# Refining a minibinder against a YbhB/YbcL family protein

The target was a YbhB/YbcL family Raf kinase inhibitor-like protein.

Target sequence: MTLELKSAAFTPGSDIPKKFTCDGPDVSPALSWSELPANTQSISLIMDDPDAPAGTWVHWVLYDLPATMRELPENVPKDRELKNSARQGSNDFGRIGYGGPCPPPGRAHRYFFKLYALDAKTNLGPGATKAELERAMKGHILAQGELMGRYKR

Starting binder sequence: QEELFKEALKVLKKLVGDDIEILKKKLIKDDDGNIVAIFFYYDKKTKDKYMMMLYLYDGKWYEYIETAALTEKQFERLKKMFGL

Here is the predicted structure of the unmutated complex.
């Protein structure tokens, strides 16, 4: 099954609007995805930038979304625990939830939103890192998809 | 390199105040050849540890990334990321 990940805010490979970056309100973009495998028990998302000066910079860690969801709204609250019981981890800024693109002047950086359909809940507490989420997902991924957007300042 | 750090430190203090202690620092180049100064510092007022990255563009230093207050685990992880 192919997992497709989209945003109404930008087409794949195109520029992420300033609204979703450090040059604007820095809120998360809306996301939507294709039908998940029937045995999906939870959904996770990681956003990161592989083009940062010291390697990959983690922008968003989100896990244990309900398997029934097909979309995230714009401006997901930057809370440790969401109303739908999903949890958010620590990004590399030292904050919970979404931190938007903020590259130095120069070439655009690529920002990858990666969505994972899992056959189990991670049951990680709030504040987990990308590495902890990846460890919890190992052996449980039923499908995954990716959306890339670019941003330069 | 020492002159670059002196200038970058002045900008850091302008952004976050003078009541800081520099714990680690490093200069690196990004893929575009921009010079990036990385400071790990303790803020004596908040009593927390932070990381700031500044980039050098057209002879001036600009804020690139400022972290929130870091836990000890986050601080050590970021230092390791930059080889410090």
């Amino acid at each position: 099954m192919t997992l497709e990940l989209k945003s109404a805010a930008f087409t794949p490979g195109s520029d992420i609007p300033k609204k979703f970056t450090c040059d604007g309100p820095d809120v998360s973009p809306a996301l939507s995805w294709s039908e998940l495998p029937a045995n999906t028990q939870s959904i996770s998302l990681i956003m990161d930038d592989p083009d940062a000066p010291a390697g990959t910079w983690v922008h968003w860690v989100l896990y244990d979304l309900p398997a029934t969801m097909r979309e995230l709204p714009e401006n997901v609250p930057k809370d440790r625990e969401l109303k739908n019981s999903a949890r958010q981890g620590s990004n590399d800024f030292g904050r919970i939830g979404y931190g938007g693109p903020c590259p130095p002047p120069g070439r655009a950086h690529r920002y990858f939103f990666k969505l994972y359909a899992l056959d189990a809940k991670t049951n990680l507490g709030p504040g987990a890192t990308k590495a902890e989420l990846e460890r919890a997902m190992k052996g449980h991924i039923l499908a995954q998809g990716e959306l890339m957007g670019r941003y330069k300042r | 390199q020492e002159e670059l750090f002196k200038e970058a430190l002045k900008v850091l203090k302008k952004l976050v105040g003078d009541d800081i202690e520099i714990l680690k620092k490093k200069l690196i180049k990004d893929d575009d050849g921009n010079i990036v100064a990385i400071f790990f510092y303790y803020d004596k007022k908040t009593k927390d540890k932070y990381m700031m990255m500044l980039y050098l563009y057209d002879g001036k230093w600009y804020e690139y990334i400022e972290t929130a207050a870091l836990t000890e685990k986050q601080f050590e992880r970021l230092k390791k990321m930059f080889g410090l």

All structures and binding outcomes here were predicted by computer, and none was measured experimentally.

## Step 1: Position 68

Aspartate went in place of Ala68, a binder loop residue that lay against target Arg95 and shared a backbone hydrogen bond with target Phe93. Carrying this replacement, the binder formed a weaker predicted interaction than the incumbent, the best design so far, which was kept. Asp68 added a salt bridge to Arg95, but binder Asp32 and Asn34 lost hydrogen bonds to the target backbone, perhaps outweighing that gain.

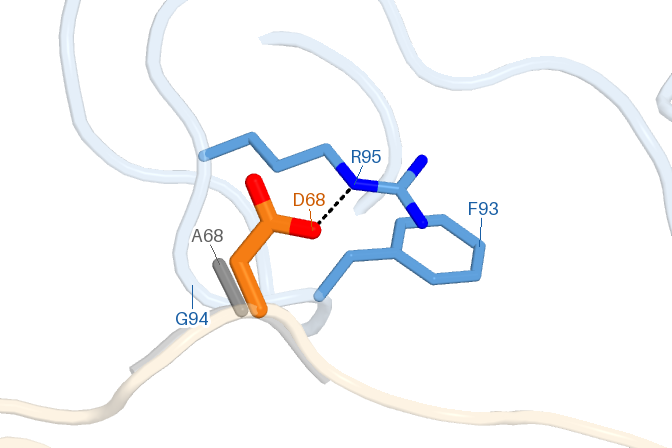
Aspartate (orange) in place of Ala68 (gray), with target Phe93, Gly94 and Arg95 (blue). Throughout, dashed lines are the polar contacts of just the one model drawn; a bond that most other predictions lack is treated as absent in the text.

## Step 2: Position 55

Phenylalanine was tried in place of Tyr55, a strand residue resting on target Pro104 and Pro105. The replacement was roughly neutral for predicted affinity and was not adopted. Phe55 met both prolines too, suggesting that the hydroxyl contributed little.

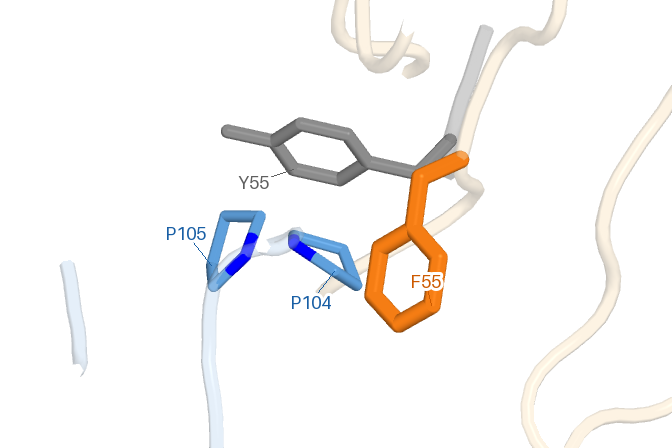
Phenylalanine in place of Tyr55, with target Pro104 and Pro105.

## Step 3: Position 68

Leucine went in place of Ala68, the loop residue touching target Phe93 and Arg95. Put simply, it made the modelled binder stick far less tightly. Leu68 preserved both contacts, but binder Glu66 lost its backbone hydrogen bond to Arg95. As with aspartate, a larger side chain may have strained the close approach of the backbones.

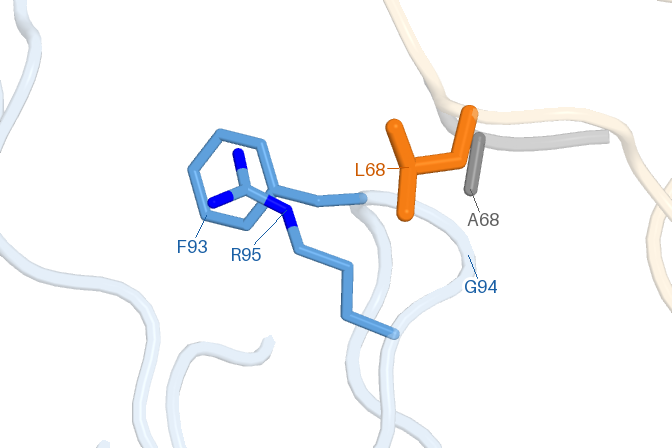
Leucine in place of Ala68, with target Phe93, Gly94 and Arg95.

## Step 4: Position 28

Tyrosine was put in place of Ile28, which leaned on target Pro53 from the first strand. As a result, predicted affinity decreased. Tyr28 still reached Pro53, but binder Asp30 lost that proline and binder Met51 lost target Trp57. The bulky ring may have displaced its neighbours.

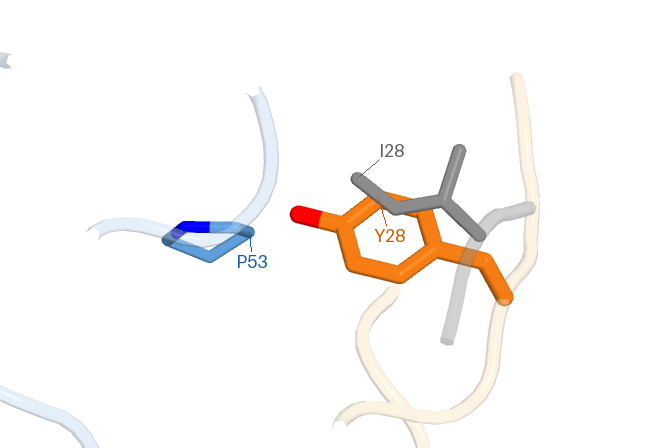
Tyrosine in place of Ile28, with target Pro53.

## Step 5: Position 82

This step put tyrosine in place of Phe82, a second-helix residue nestled against target Ala54 and Trp57. The binder's computed interaction was weaker than the incumbent's. Tyr82 kept both contacts and hydrogen-bonded to the backbone of target Pro53, while binder Met81 slipped off Ala54. The new bond possibly failed to repay the cost of taking a hydroxyl out of water.

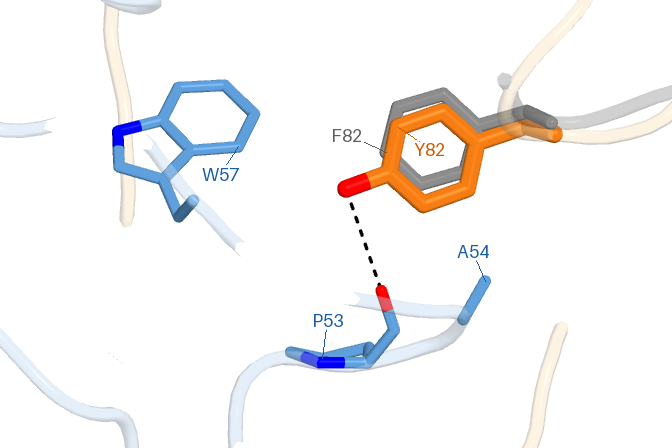
Tyrosine in place of Phe82, with target Pro53, Ala54 and Trp57.

## Step 6: Position 64

Isoleucine went in place of Tyr64, which spanned target Pro53, Pro103 and Pro104 from the fourth strand. The replacement sharply reduced predicted affinity. Ile64 reached only Pro104, and binder Asp30 also parted from Pro53. Aromatic faces stack well against proline, and a short, branched side chain apparently could not bridge the same gap.

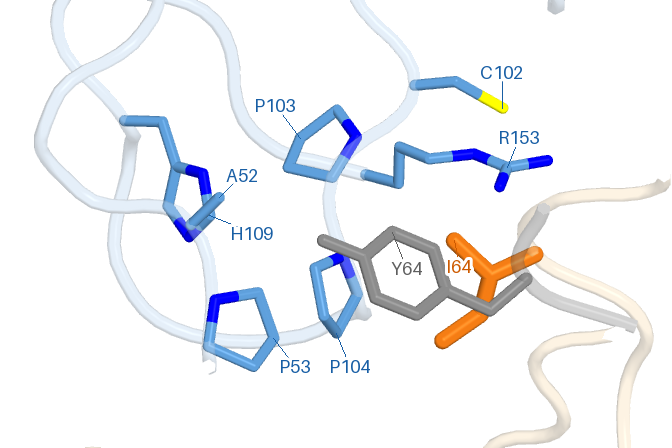
Isoleucine in place of Tyr64, with target residues including Pro53, Pro103 and Pro104.

## Step 7: Position 78

Valine was tried in place of Leu78, a helix residue in contact with target Trp57. In the prediction, this made the binder stick less tightly. Val78 missed Trp57 and only grazed target Asp92, and binder Met81 lost target Ala54. Valine's shorter reach and poorer fit to helices could both have contributed.

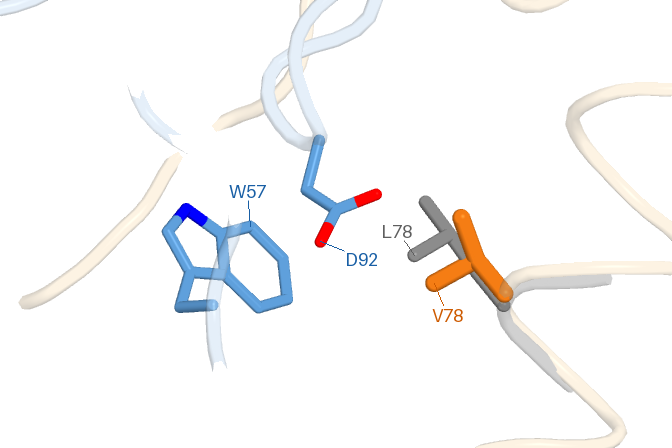
Valine in place of Leu78, with target Trp57 and Asp92.

## Step 8: Position 55

Glycine went in place of Tyr55, whose ring covered target Pro104 and Pro105. Computed affinity fell as a result. Gly55 made no lasting contact, and binder Asn34 lost its hydrogen bond to the Pro105 backbone. Since phenylalanine had been tolerated, the ring was probably what mattered.

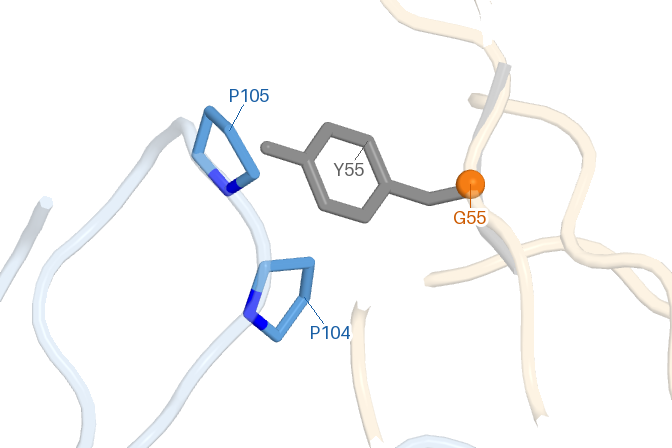
Glycine in place of Tyr55, with target Pro104 and Pro105.

## Step 9: Position 51

Lysine was put in place of Met51, a third-strand residue touching target Trp57. With lysine, the predicted interaction was far weaker than the incumbent's. No reliable arrangement of the complex emerged, so the new contacts were unknown. A charge in a hydrophobic setting may have upset the interface or the binder's own fold.

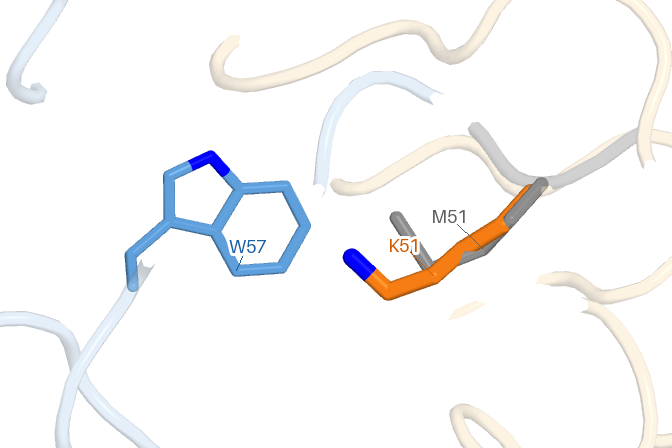
Lysine in place of Met51, with target Trp57.

## Step 10: Position 65

This step put valine in place of Ile65, a strand residue lying against target Trp57 and Phe93. The replacement had little effect on predicted affinity, and the incumbent stayed. Val65 touched both rings and shared isoleucine's branching near the backbone, so the extra carbon seemed dispensable.

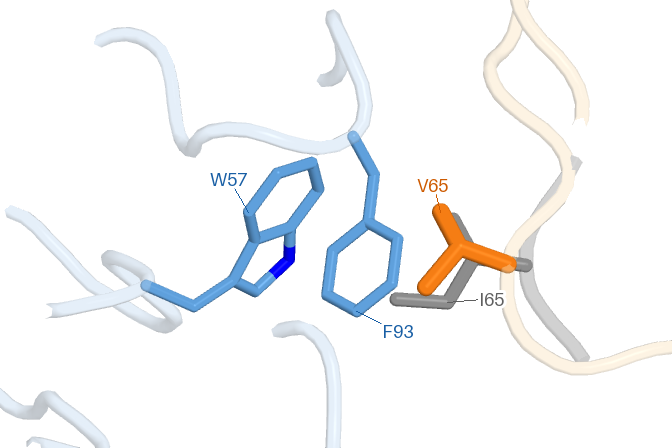
Valine in place of Ile65, with target Trp57 and Phe93.

## Step 11: Position 74

Aspartate went in place of Gln74, a helix residue that only brushed target Ser90 and Gly94. Simply put, it made the modelled binder stick more tightly, and this design became the incumbent.

Asp74 hydrogen-bonded to Ser90, plausibly because its short carboxylate was well placed to accept the bond. Binder Ile28, Val36 and Tyr57 also gained contact with target Ala54, Pro53 and Gly106, respectively, while binder Asp32, Asn34 and Glu66 lost hydrogen bonds. The benefit may therefore have included a wider resettling of the binder.

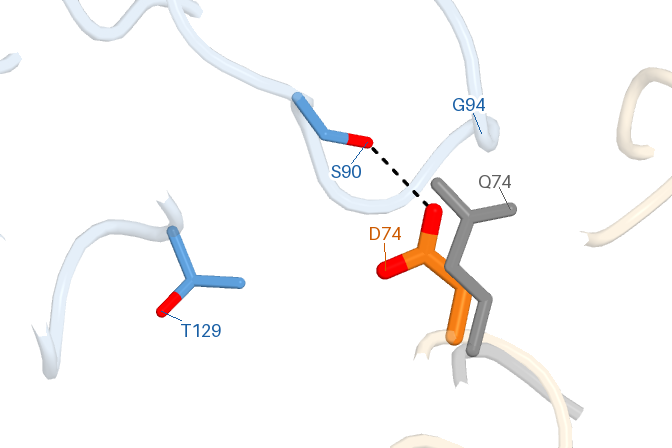
Aspartate in place of Gln74, with target Ser90, Gly94 and Thr129.

## Step 12: Position 69

With Asp74 carried forward, glycine was tried in place of Ala69, a loop residue that skimmed target Gly94. Predicted affinity roughly held, and the incumbent remained. Gly69 was equally peripheral, so the methyl group had probably done little.

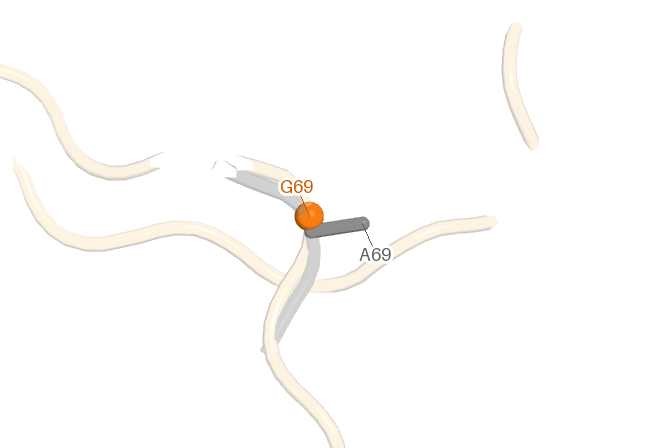
Glycine in place of Ala69, with no target residue near enough to show.

## Step 13: Position 65

Tyrosine went in place of Ile65, which sat against target Trp57 and Phe93. Carrying it, the binder formed a much weaker computed interaction than the incumbent. Tyr65 kept both partners and added target Cys102, but binder Ile28 lost target Ala54. A site content with valine was probably too cramped for a ring.

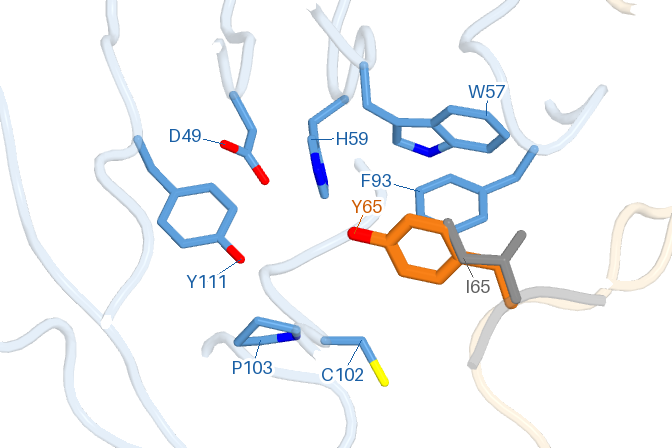
Tyrosine in place of Ile65, with target residues including Trp57, Phe93 and Cys102.

## Step 14: Position 77

Isoleucine was put in place of Arg77, a helix residue that formed a salt bridge with target Asp92 and touched target Thr129. The replacement reduced predicted affinity. Ile77 scarcely reached either partner, and the lost charge pair was the likeliest cause. Binder Met81 regained target Ala54, but binder Ile28 and Tyr57 lost contacts.

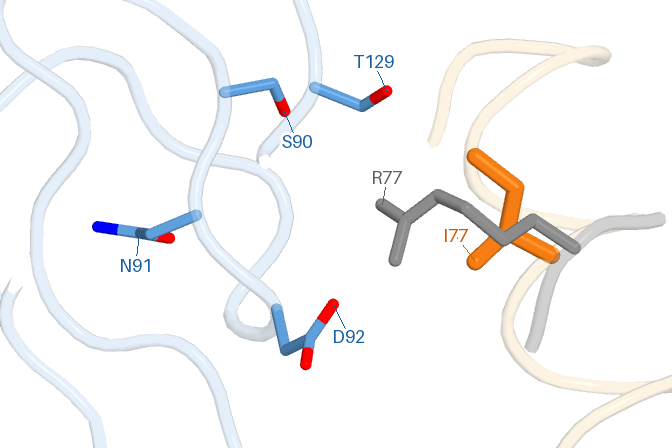
Isoleucine in place of Arg77, with target Ser90, Asn91, Asp92 and Thr129.

## Step 15: Position 68

Isoleucine went in place of Ala68, beside target Phe93 and Arg95. This made the binder stick far less tightly in the prediction. Ile68 retained the backbone bond to Phe93 and the contact with Arg95, and added target Gly94, so the contacts did not explain the drop. Aspartate, leucine and isoleucine together suggested a limit on size.

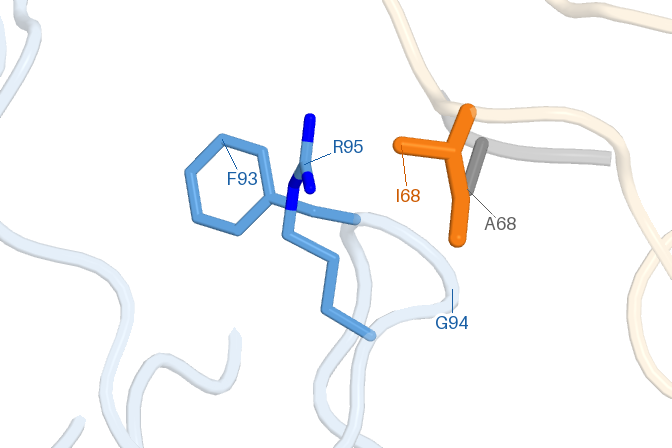
Isoleucine in place of Ala68, with target Phe93, Gly94 and Arg95.

## Step 16: Position 65

Leucine was tried in place of Ile65, the neighbour of target Trp57 and Phe93. As a result, modelled affinity decreased. Leu65 touched both, but binder Tyr57 and Tyr62 lost target Pro105, and Tyr57 also lost target Gly106. Shape seemed to matter as well as size: isoleucine and valine branch at the first side-chain carbon, which suits a strand, whereas leucine and tyrosine do not.

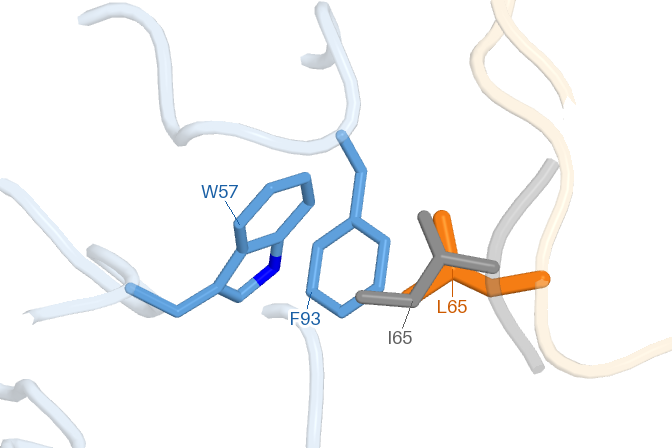
Leucine in place of Ile65, with target Trp57 and Phe93.

## Step 17: Position 81

This step put lysine in place of Met81, a helix residue resting on target Trp57. The predicted interaction was stronger than the incumbent's, and this design took over. Lys81 stayed against Trp57 and added a hydrogen bond to the backbone of target Thr56. Its hydrocarbon stem probably stood in for methionine while its amine found a polar partner. The same exchange at position 51 had fared very differently, likely because the surroundings differed.

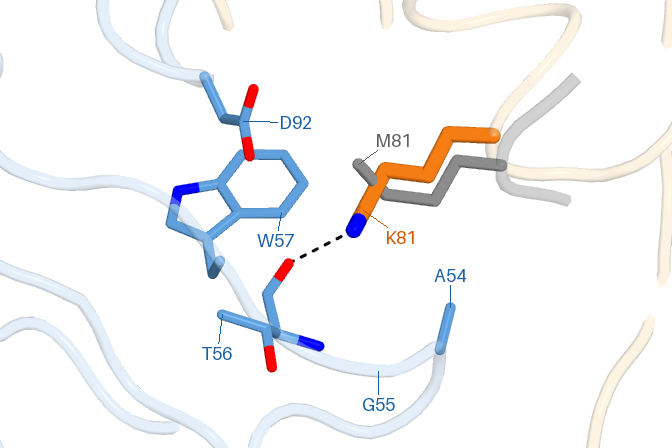
Lysine in place of Met81, with target Ala54, Gly55, Thr56, Trp57 and Asp92.

## Step 18: Position 30

In the binder carrying Asp74 and Lys81, proline went in place of Asp30, a strand residue touching target Pro53. The replacement was about neutral for computed affinity and was not kept. Pro30 still met Pro53. Binder Tyr55 gained that proline and binder Lys81 paired with target Asp92, but binder Ile28, Asp32 and Phe82 each lost an interaction. These changes may have cancelled out.

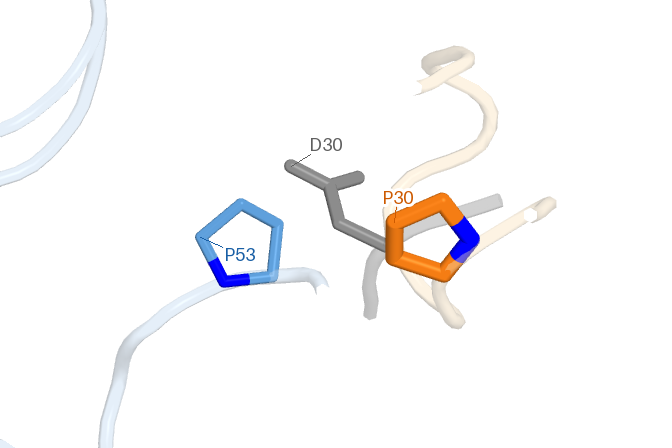
Proline in place of Asp30, with target Pro53.

## Step 19: Position 36

Alanine was put in place of Val36, which touched target Pro53 from the second strand. The modelled binder stuck about as tightly as before, so the incumbent stood. Ala36 kept the contact, and binder Met53 and Tyr55 also reached Pro53, although Met53 left target Trp57. These neighbours may have made up for the smaller side chain.

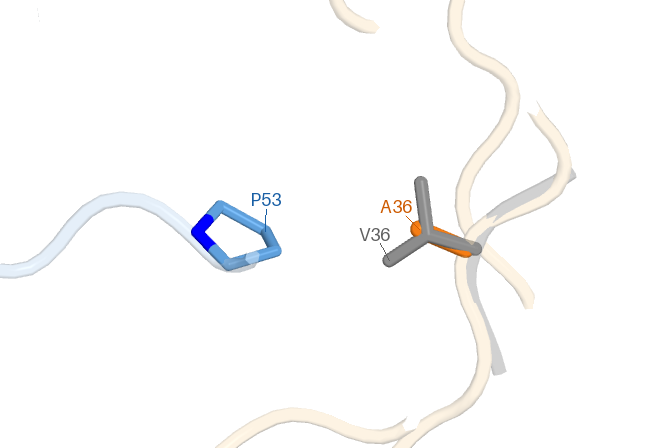
Alanine in place of Val36, with target Pro53.

## The best design

The best design carried aspartate in place of Gln74 and lysine in place of Met81. It was predicted to bind far better than the starting design, with a confidently modelled interface.

Its sequence: QEELFKEALKVLKKLVGDDIEILKKKLIKDDDGNIVAIFFYYDKKTKDKYMMMLYLYDGKWYEYIETAALTEKDFERLKKKFGL

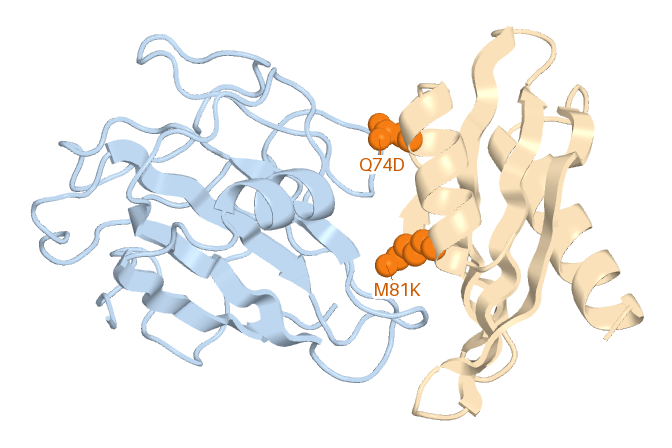
The whole complex, with the target in pale blue, the binder in pale orange and the side chains that differ from the start as orange spheres.

## What this target wanted from a binder

The predictions favored aromatic rings against the target's prolines: binder Tyr64 across Pro53, Pro103 and Pro104, and tyrosine or phenylalanine at binder position 55 against Pro104 and Pro105. Around target Trp57 and Phe93 they favored closely fitted hydrophobic groups, with isoleucine or valine at binder position 65 and phenylalanine at 82. Binder position 68, whose backbone paired with Phe93, did best as alanine.

On the binder's second helix, they favored polar groups with definite target partners: Asp74 with Ser90, Arg77 with Asp92, and Lys81 with the Thr56 backbone. Binder positions 30, 36 and 69 tolerated the replacements tried.

The predictions disfavored extra bulk at binder positions 28, 65 and 68, leucine at 65, lysine at 51, a hydroxyl at 82, shortening Leu78, and removing the rings at 55 and 64 or the charge at 77. An added contact was not enough on its own, since several designs gained one and still fell in predicted affinity.